# Reading a nanobody interface one side chain at a time

A phenylalanine on a loop of the target sits among several side chains of the starting nanobody. Other aromatic residues flank it, with a helix and arginine-bearing strands completing the site. The target is a virulence factor domain-containing protein from unclassified Gammaproteobacteria.

The target sequence, possibly one domain of the full protein: MAKLKIVYWNDIPGQVVVRVGRRSTRIRLPARFMRAIERASYRLKKQGKDAFFDPWHDVDQPFDGDIREQAKVLVRTLEEHYSEEVLDKLIRASGKDETRSLDS

The starting nanobody: EVQLVESGGGLVQPGRSLTLSCAASGFTISDYFMGWYRQAPGKQRELVAAIYGSFTDYADSVKGRFTISRDNAKNSIYLQMNSLRPEDTALYYCARGDFPGSDSFEVWGQGTQVTVSS

Predicted complex (target, then binder):
């Protein structure tokens, strides 16, 4: 069984994971994503909310055909959507996308 | 072959310290979430500490007493356990995961026993 997943910290993507059978491969996103997670996490810590590990969750992604090629497409899509400006807004909101909060 | 091998367990008196080690082979630990879990007889396995990059997390019962650390050159993680109490008695496991969360830790060591007794 094959699975394609995005692993999020709140609403910030951190990783793309390809699982085929019992094998998992992590595909790194550009470093700005993990830096954004770290900055958002630091803001929570300054508020007394030491919960870096709590906000992580995964979301299954549909795919057709070659999962590894679809994973590459997904990475590029995430890179294009999450500009420096988008990540900046997420950091200021401690990793939460205020435009989609409460609707999913 | 992917392996995790724990060491450093033993019998110690309350208030003393131990350092546990976990040597990883077959993968690079800096690419993964790494953690220490423990299981006392008759209890569920519980997370003790986790590390990813510069971030760490701890179970409430060990905060301030236990410290997780990582040495990338030795491909190993450690658990420094200070001010040990009898309730810390358990089999301690090293684990690897793709992301944080109990369901994501899929590679486990065999465990090293820590016994805290007078």
């Amino acid at each position: 069984m094959a699975k394609l997943k995005i692993v999020y910290w709140n609403d910030i993507p951190g990783q793309v994971v390809v699982r085929v059978g019992r094998r998992s491969t992590r595909i790194r996103l550009p470093a700005r994503f993990m830096r954004a997670i770290e900055r958002a996490s630091y803001r929570l810590k300054k508020q007394g909310k030491d919960a870096f590990f709590d906000p992580w969750h995964d979301v299954d992604q549909p795919f057709d055909g070659d999962i590894r090629e679809q994973a590459k497409v997904l990475v590029r899509t995430l890179e294009e959507h999450y500009s420096e400006e988008v990540l900046d807004k997420l950091i200021r909101a401690s990793g939460k996308d205020e435009t989609r909060s409460l609707d999913s | 072959e992917v392996q995790l091998v724990e060491s450093g367990g033993g019998l110690v008196q309350p208030g003393r310290s131990l350092t546990l080690s976990c040597a990883a082979s077959g993968f690079t630990i800096s690419d993964y979430f790494m953690g220490w879990y423990r299981q006392a007889p008759g209890k569920q396995r519980e997370l003790v500490a986790a590390i990813y990059g510069s971030f760490t997390d701890y179970a409430d019962s060990v905060k301030g007493r236990f410290t997780i650390s990582r040495d990338n050159a030795k491909n190993s993680i450690y658990l420094q356990m200070n001010s040990l109490r009898p309730e810390d008695t358990a089999l301690y496991y090293c684990a690897r995961g793709d992301f944080p969360g109990s369901d994501s830790f899929e590679v486990w060591g065999q465990g090293t026993q820590v016994t805290v007794s007078s």

All structures and binding changes here come from computational prediction, and none is measured at the bench. Numbering runs sequentially along each chain, without an antibody scheme. Target residues are always marked as such, and all others belong to the nanobody, whose binding loops are CDR1, CDR2 and CDR3. Each variant is built on and compared with the incumbent, the best design so far.

## The aromatic patch and its acidic neighbors

The first variant pairs Asp57Lys in CDR2 with Phe99Tyr in CDR3. Asp57 rests on target Phe53, close to the like charge of target Asp54, while Phe99 touches target Val7. Predicted affinity increases, and both mutations are kept. Lys57 retains the ring contact and forms a salt bridge with target Asp54. Tyr99 still meets target Val7, now also reaching target Trp56 and hydrogen bonding to target Asp58. Nearby, Tyr32 settles against target Arg26, and Phe55 against target Phe53. The charge reversal, the new hydroxyl or both could explain the gain.

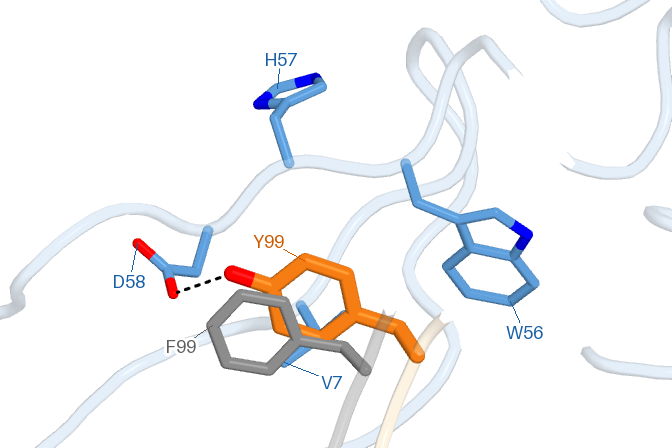
Phe99Tyr is shown with the old side chain in gray, the new one in orange, and target Val7, Trp56, His57 and Asp58 in blue. Throughout, dashed lines are the polar contacts of just the one model drawn; only those that persist from model to model count as bonds in the text.

Next come Asp31Asn in CDR1 and Phe55Thr in CDR2. Asp31 forms a salt bridge with target Arg28, and Phe55 lies against target Glu38, Phe52 and Phe53. This variant is a poorer predicted binder. Asn31 has a backbone hydrogen bond to target Arg26 but no salt bridge, and Thr55 touches both rings but falls short of the helix at target Glu38. Either lost charge or lost reach may be responsible.

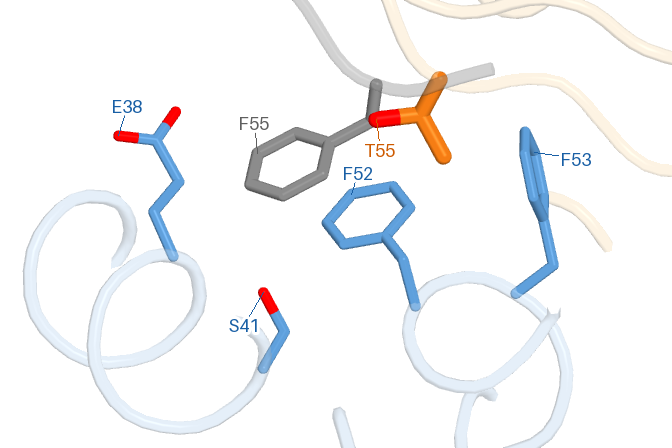
Phe55Thr is shown with target Glu38, Ser41, Phe52 and Phe53.

## CDR3 along the target's strands

Ile29Val and Asp98Leu arrive together. Ile29, in CDR1, has no lasting contact with the target, whereas Asp98 makes a backbone hydrogen bond to target Gln15 and leans on target Arg26. Predicted affinity increases greatly, making this the incumbent. Val29 also stays clear of the target. Leu98 preserves the old contacts and adds target Ser24, whose backbone gains a hydrogen bond with Glu106. Leucine plausibly suits this surface because arginine has a nonpolar stem beneath its charged tip, although an indirect contribution from Val29 cannot be excluded.

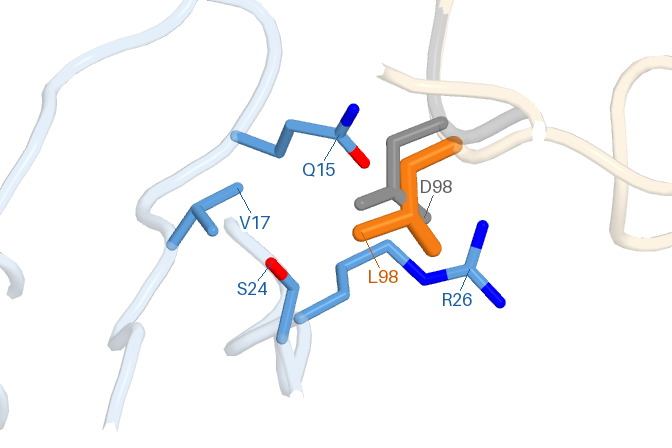
Asp98Leu is shown with target Gln15, Val17, Ser24 and Arg26.

Lys57Ser with Leu98Val replaces the lysine paired with target Asp54 and the leucine covering target Ser24 and Arg26. The variant is predicted to bind more weakly. Ser57 keeps target Phe53 without the salt bridge, and Val98 no longer reaches target Ser24. Both side chains may simply be too short.

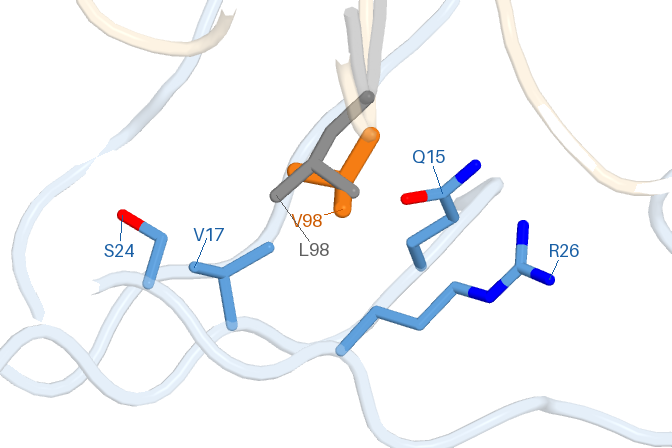
Leu98Val is shown with target Gln15, Val17, Ser24 and Arg26.

Now consider Thr56Ser with Tyr99Leu. Thr56, in CDR2, only grazes target Asp50 and Phe53, while Tyr99 spans target Val7, Trp56 and Asp58. Predicted affinity is much lower. Ser56 sits much as threonine does, but Leu99 retains only target Val7, and Glu106 loses its bond to the backbone of target Ser24. The missing ring and hydroxyl are the likelier cause.

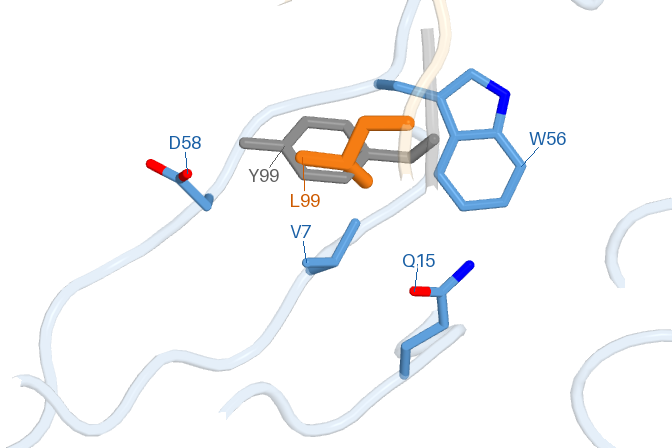
Tyr99Leu is shown with target Val7, Gln15, Trp56 and Asp58.

Lys57Tyr comes with Pro100Leu. Lys57 engages target Phe53 and Asp54, and Pro100, in CDR3, nestles against target Phe53 and Trp56. The pair is computed to be strongly unfavorable. Each new residue touches only target Phe53, which in turn loses contact with Ala50. Besides the cost of the salt bridge, removing proline may loosen a loop shape that fits the aromatic patch.

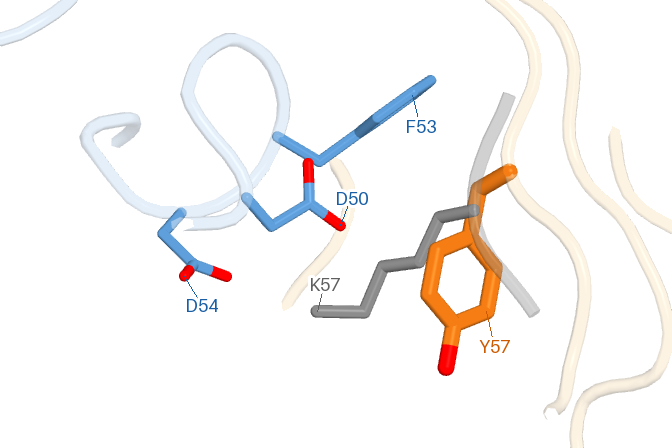
Lys57Tyr is shown with target Asp50, Phe53 and Asp54.

## CDR1 and CDR2, from target Arg26 to the helix

Tyr32Glu, made alone, replaces a CDR1 ring that lies along target Arg26 and hydrogen bonds to it. Predicted affinity decreases. Glu32 does form a salt bridge with that arginine, but the ring's packing is gone and Phe33 parts from target Phe52. An opposite charge apparently cannot make up for the broad aromatic contact.

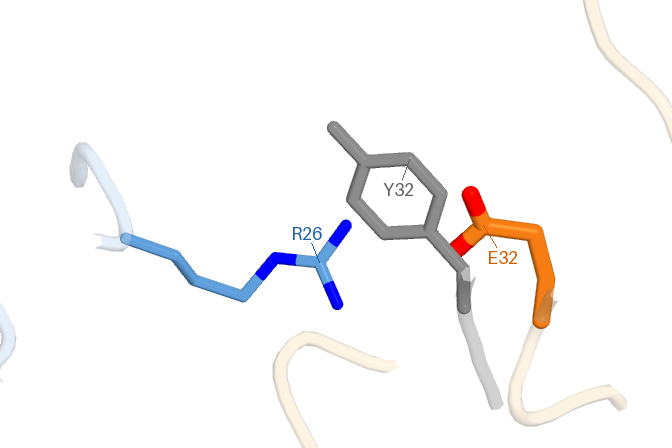
Tyr32Glu is shown with target Arg26.

Tyr32Ser and Tyr52Lys exchange the tyrosine on target Arg26 and a CDR2 tyrosine on target Met34 and Phe52. The result is a far poorer predicted binder. Ser32 hardly reaches the arginine, which now has the like charge of Arg96 nearby. Lys52 contacts target Phe52 and Phe53 but leaves the methionine. Both ring losses may count, as may placing a charge on a nonpolar surface.

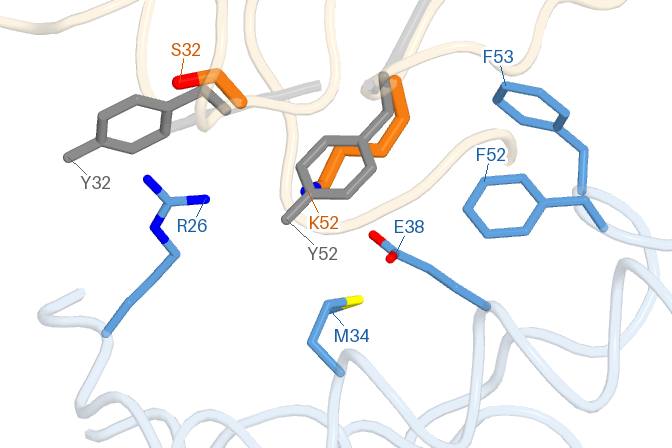
Tyr52Lys and Tyr32Ser are shown with target Arg26, Met34, Glu38, Phe52 and Phe53.

Lys57Trp and Asp103Trp put large rings in place of the partner of target Asp54 and a CDR3 residue that just brushes target Arg19. Predicted affinity is lower. Trp57 keeps only target Phe53, and Trp103 lies against target Asp58. The added bulk seems not to repay the lost salt bridge, though the two effects cannot be separated.

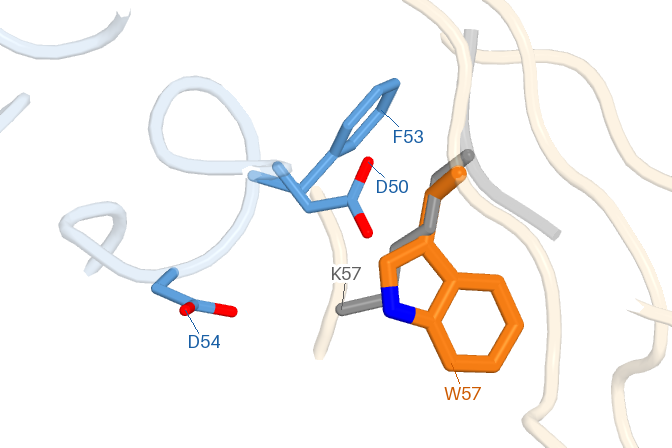
Lys57Trp is shown with target Asp50, Phe53 and Asp54.

Asp31Asn and Tyr32Ser alter neighbors that both hold target Arg26, Asp31 by a backbone hydrogen bond and Tyr32 by packing and hydrogen bonding. This variant is predicted to bind far more weakly. Both new residues merely skim the arginine. Although Tyr99 gains target His57, Phe33 loses target Phe52 and Glu106 loses its bond to the target Ser24 backbone. The hold of CDR1 on this arginine may help seat the rest of the interface.

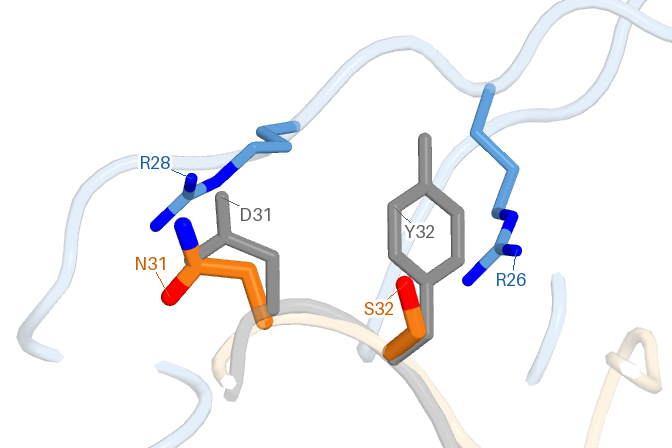
Asp31Asn and Tyr32Ser are shown with target Arg26 and Arg28.

Tyr32Ala, on its own, swaps the ring on target Arg26 for a methyl group. The mutation is computed to be unfavorable. Ala32 makes no persistent contact, Phe33 separates from target Phe52 and Trp56, and target Phe53 trades Ala50 for Tyr52. This suggests again that Tyr32 supports packing beyond its own partner.

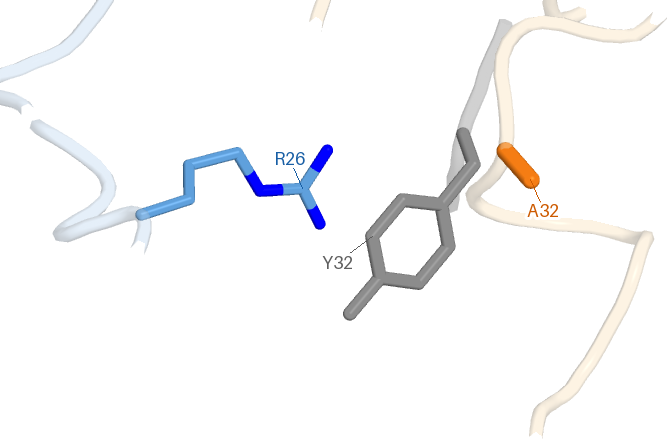
Tyr32Ala is shown with target Arg26.

Asp31Gln accompanies Phe55Val. Asp31 has its backbone bond to target Arg26, and Phe55 stretches from target Glu38 to target Phe52 and Phe53. Predicted affinity decreases sharply. Gln31 preserves the bond, but Val55, like threonine earlier, misses target Glu38, and both Phe33 and Ala50 lose contacts with the aromatic patch. A small branched residue probably underfills this space, though both variants also remove the charge of Asp31.

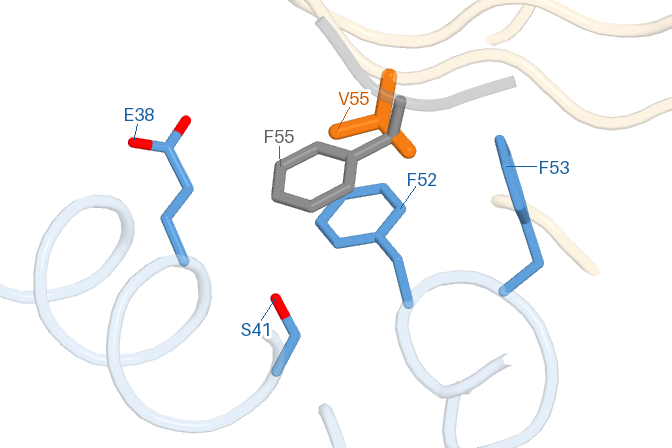
Phe55Val is shown with target Glu38, Ser41, Phe52 and Phe53.

## In and around the aromatic patch

Gly101Arg changes a CDR3 glycine that has no stable contact with the target. Predicted affinity is higher, and the variant becomes the incumbent. Arg101 makes only glancing contact with target Trp56 and His57, so the contacts do not explain the gain.

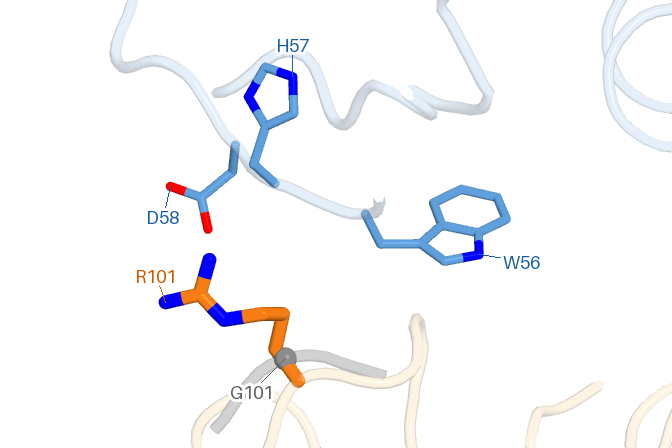
Gly101Arg is shown with target Trp56, His57 and Asp58.

Ser54Thr adds a methyl group to a CDR2 residue that lightly touches target Tyr42. Predicted affinity is essentially unchanged, and the incumbent keeps serine. Thr54 is just as peripheral, which probably leaves the methyl little to do.

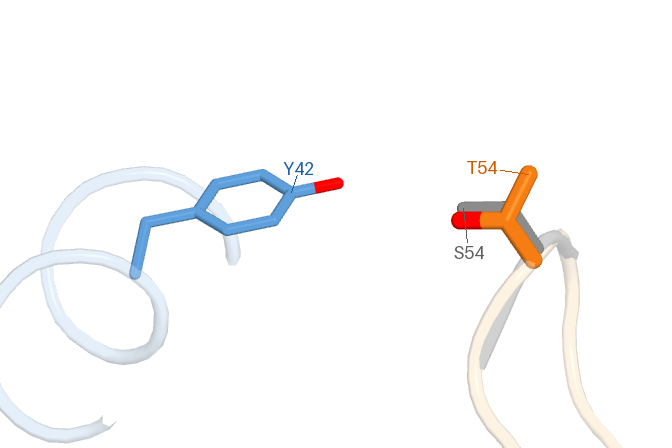
Ser54Thr is shown with target Tyr42.

Phe33Tyr is paired with Arg101Pro. Phe33, in CDR1, fits against target Phe52, Phe53 and Trp56, while Arg101 skirts target Trp56 and His57. Predicted affinity is far lower. Tyr33 retains only target Phe53, though Pro101 meets target Trp56. Ala50 also loses target Phe53, Leu98 loses target Arg26, and Glu106 loses its salt bridge with target Arg19. A hydroxyl in the aromatic cluster or a newly constrained CDR3 could cause this widespread shift.

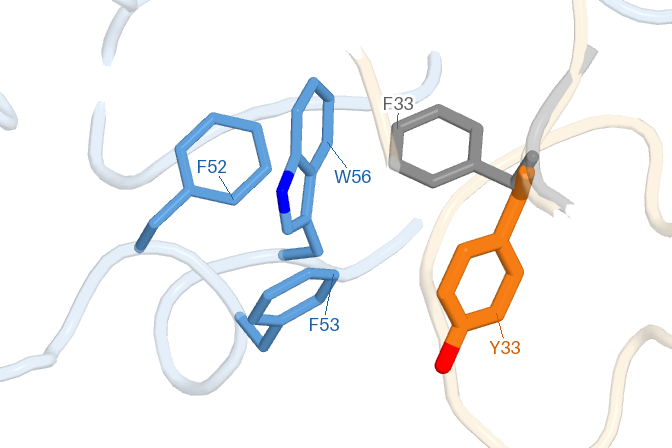
Phe33Tyr is shown with target Phe52, Phe53 and Trp56.

Ala50Trp and Tyr99Val replace a small CDR2 residue on target Phe53 and the tyrosine across target Val7, Trp56 and Asp58. The variant is predicted to bind more weakly. Trp50 finds no new partner, and Val99 touches only target Val7. The lost tyrosine contacts are a plausible cause, as with leucine, but the tryptophan's own effect is unknown.

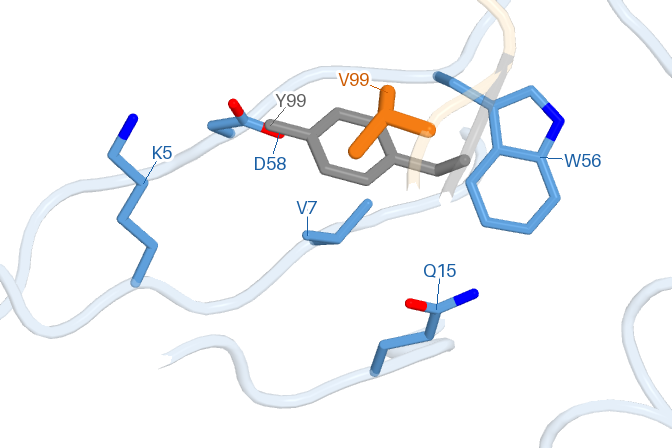
Tyr99Val is shown with target Lys5, Val7, Gln15, Trp56 and Asp58.

## The whole interface

The best design carries Ile29Val, Asp57Lys, Asp98Leu, Phe99Tyr and Gly101Arg. It is predicted to bind far more tightly than the starting nanobody, and its interface is modelled with confidence.

Its sequence: EVQLVESGGGLVQPGRSLTLSCAASGFTVSDYFMGWYRQAPGKQRELVAAIYGSFTKYADSVKGRFTISRDNAKNSIYLQMNSLRPEDTALYYCARGLYPRSDSFEVWGQGTQVTVSS

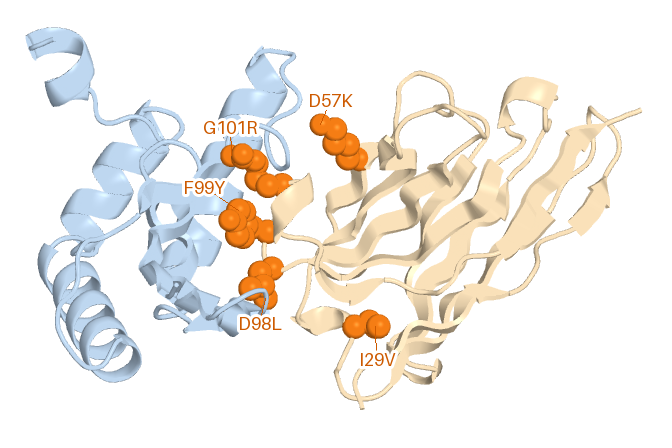
The final complex is shown with the target in pale blue, the nanobody in pale orange, and side chains that differ from the start as orange spheres.

The predictions favor a binder that surrounds target Phe52, Phe53 and Trp56 with largely nonpolar side chains: Phe33, Ala50 and Pro100, plus rings at 52 and 55 that also reach the helix. Along the strands, they favor tyrosine at 32 and leucine at 98 against target Arg26. Polar groups appear most useful where they meet a specific partner, as Lys57 does with target Asp54 and Tyr99 with target Asp58. Arginine is favored over glycine at 101 for unclear reasons.

Most of these preferences rest on paired mutations, so the firmest is to keep the ring at 32, even when a salt bridge is on offer. More tentatively, the predictions argue against shortening Leu98, removing the rings at 52, 55 or 99, giving up the positive charge at 57, and disturbing Phe33 or Pro100.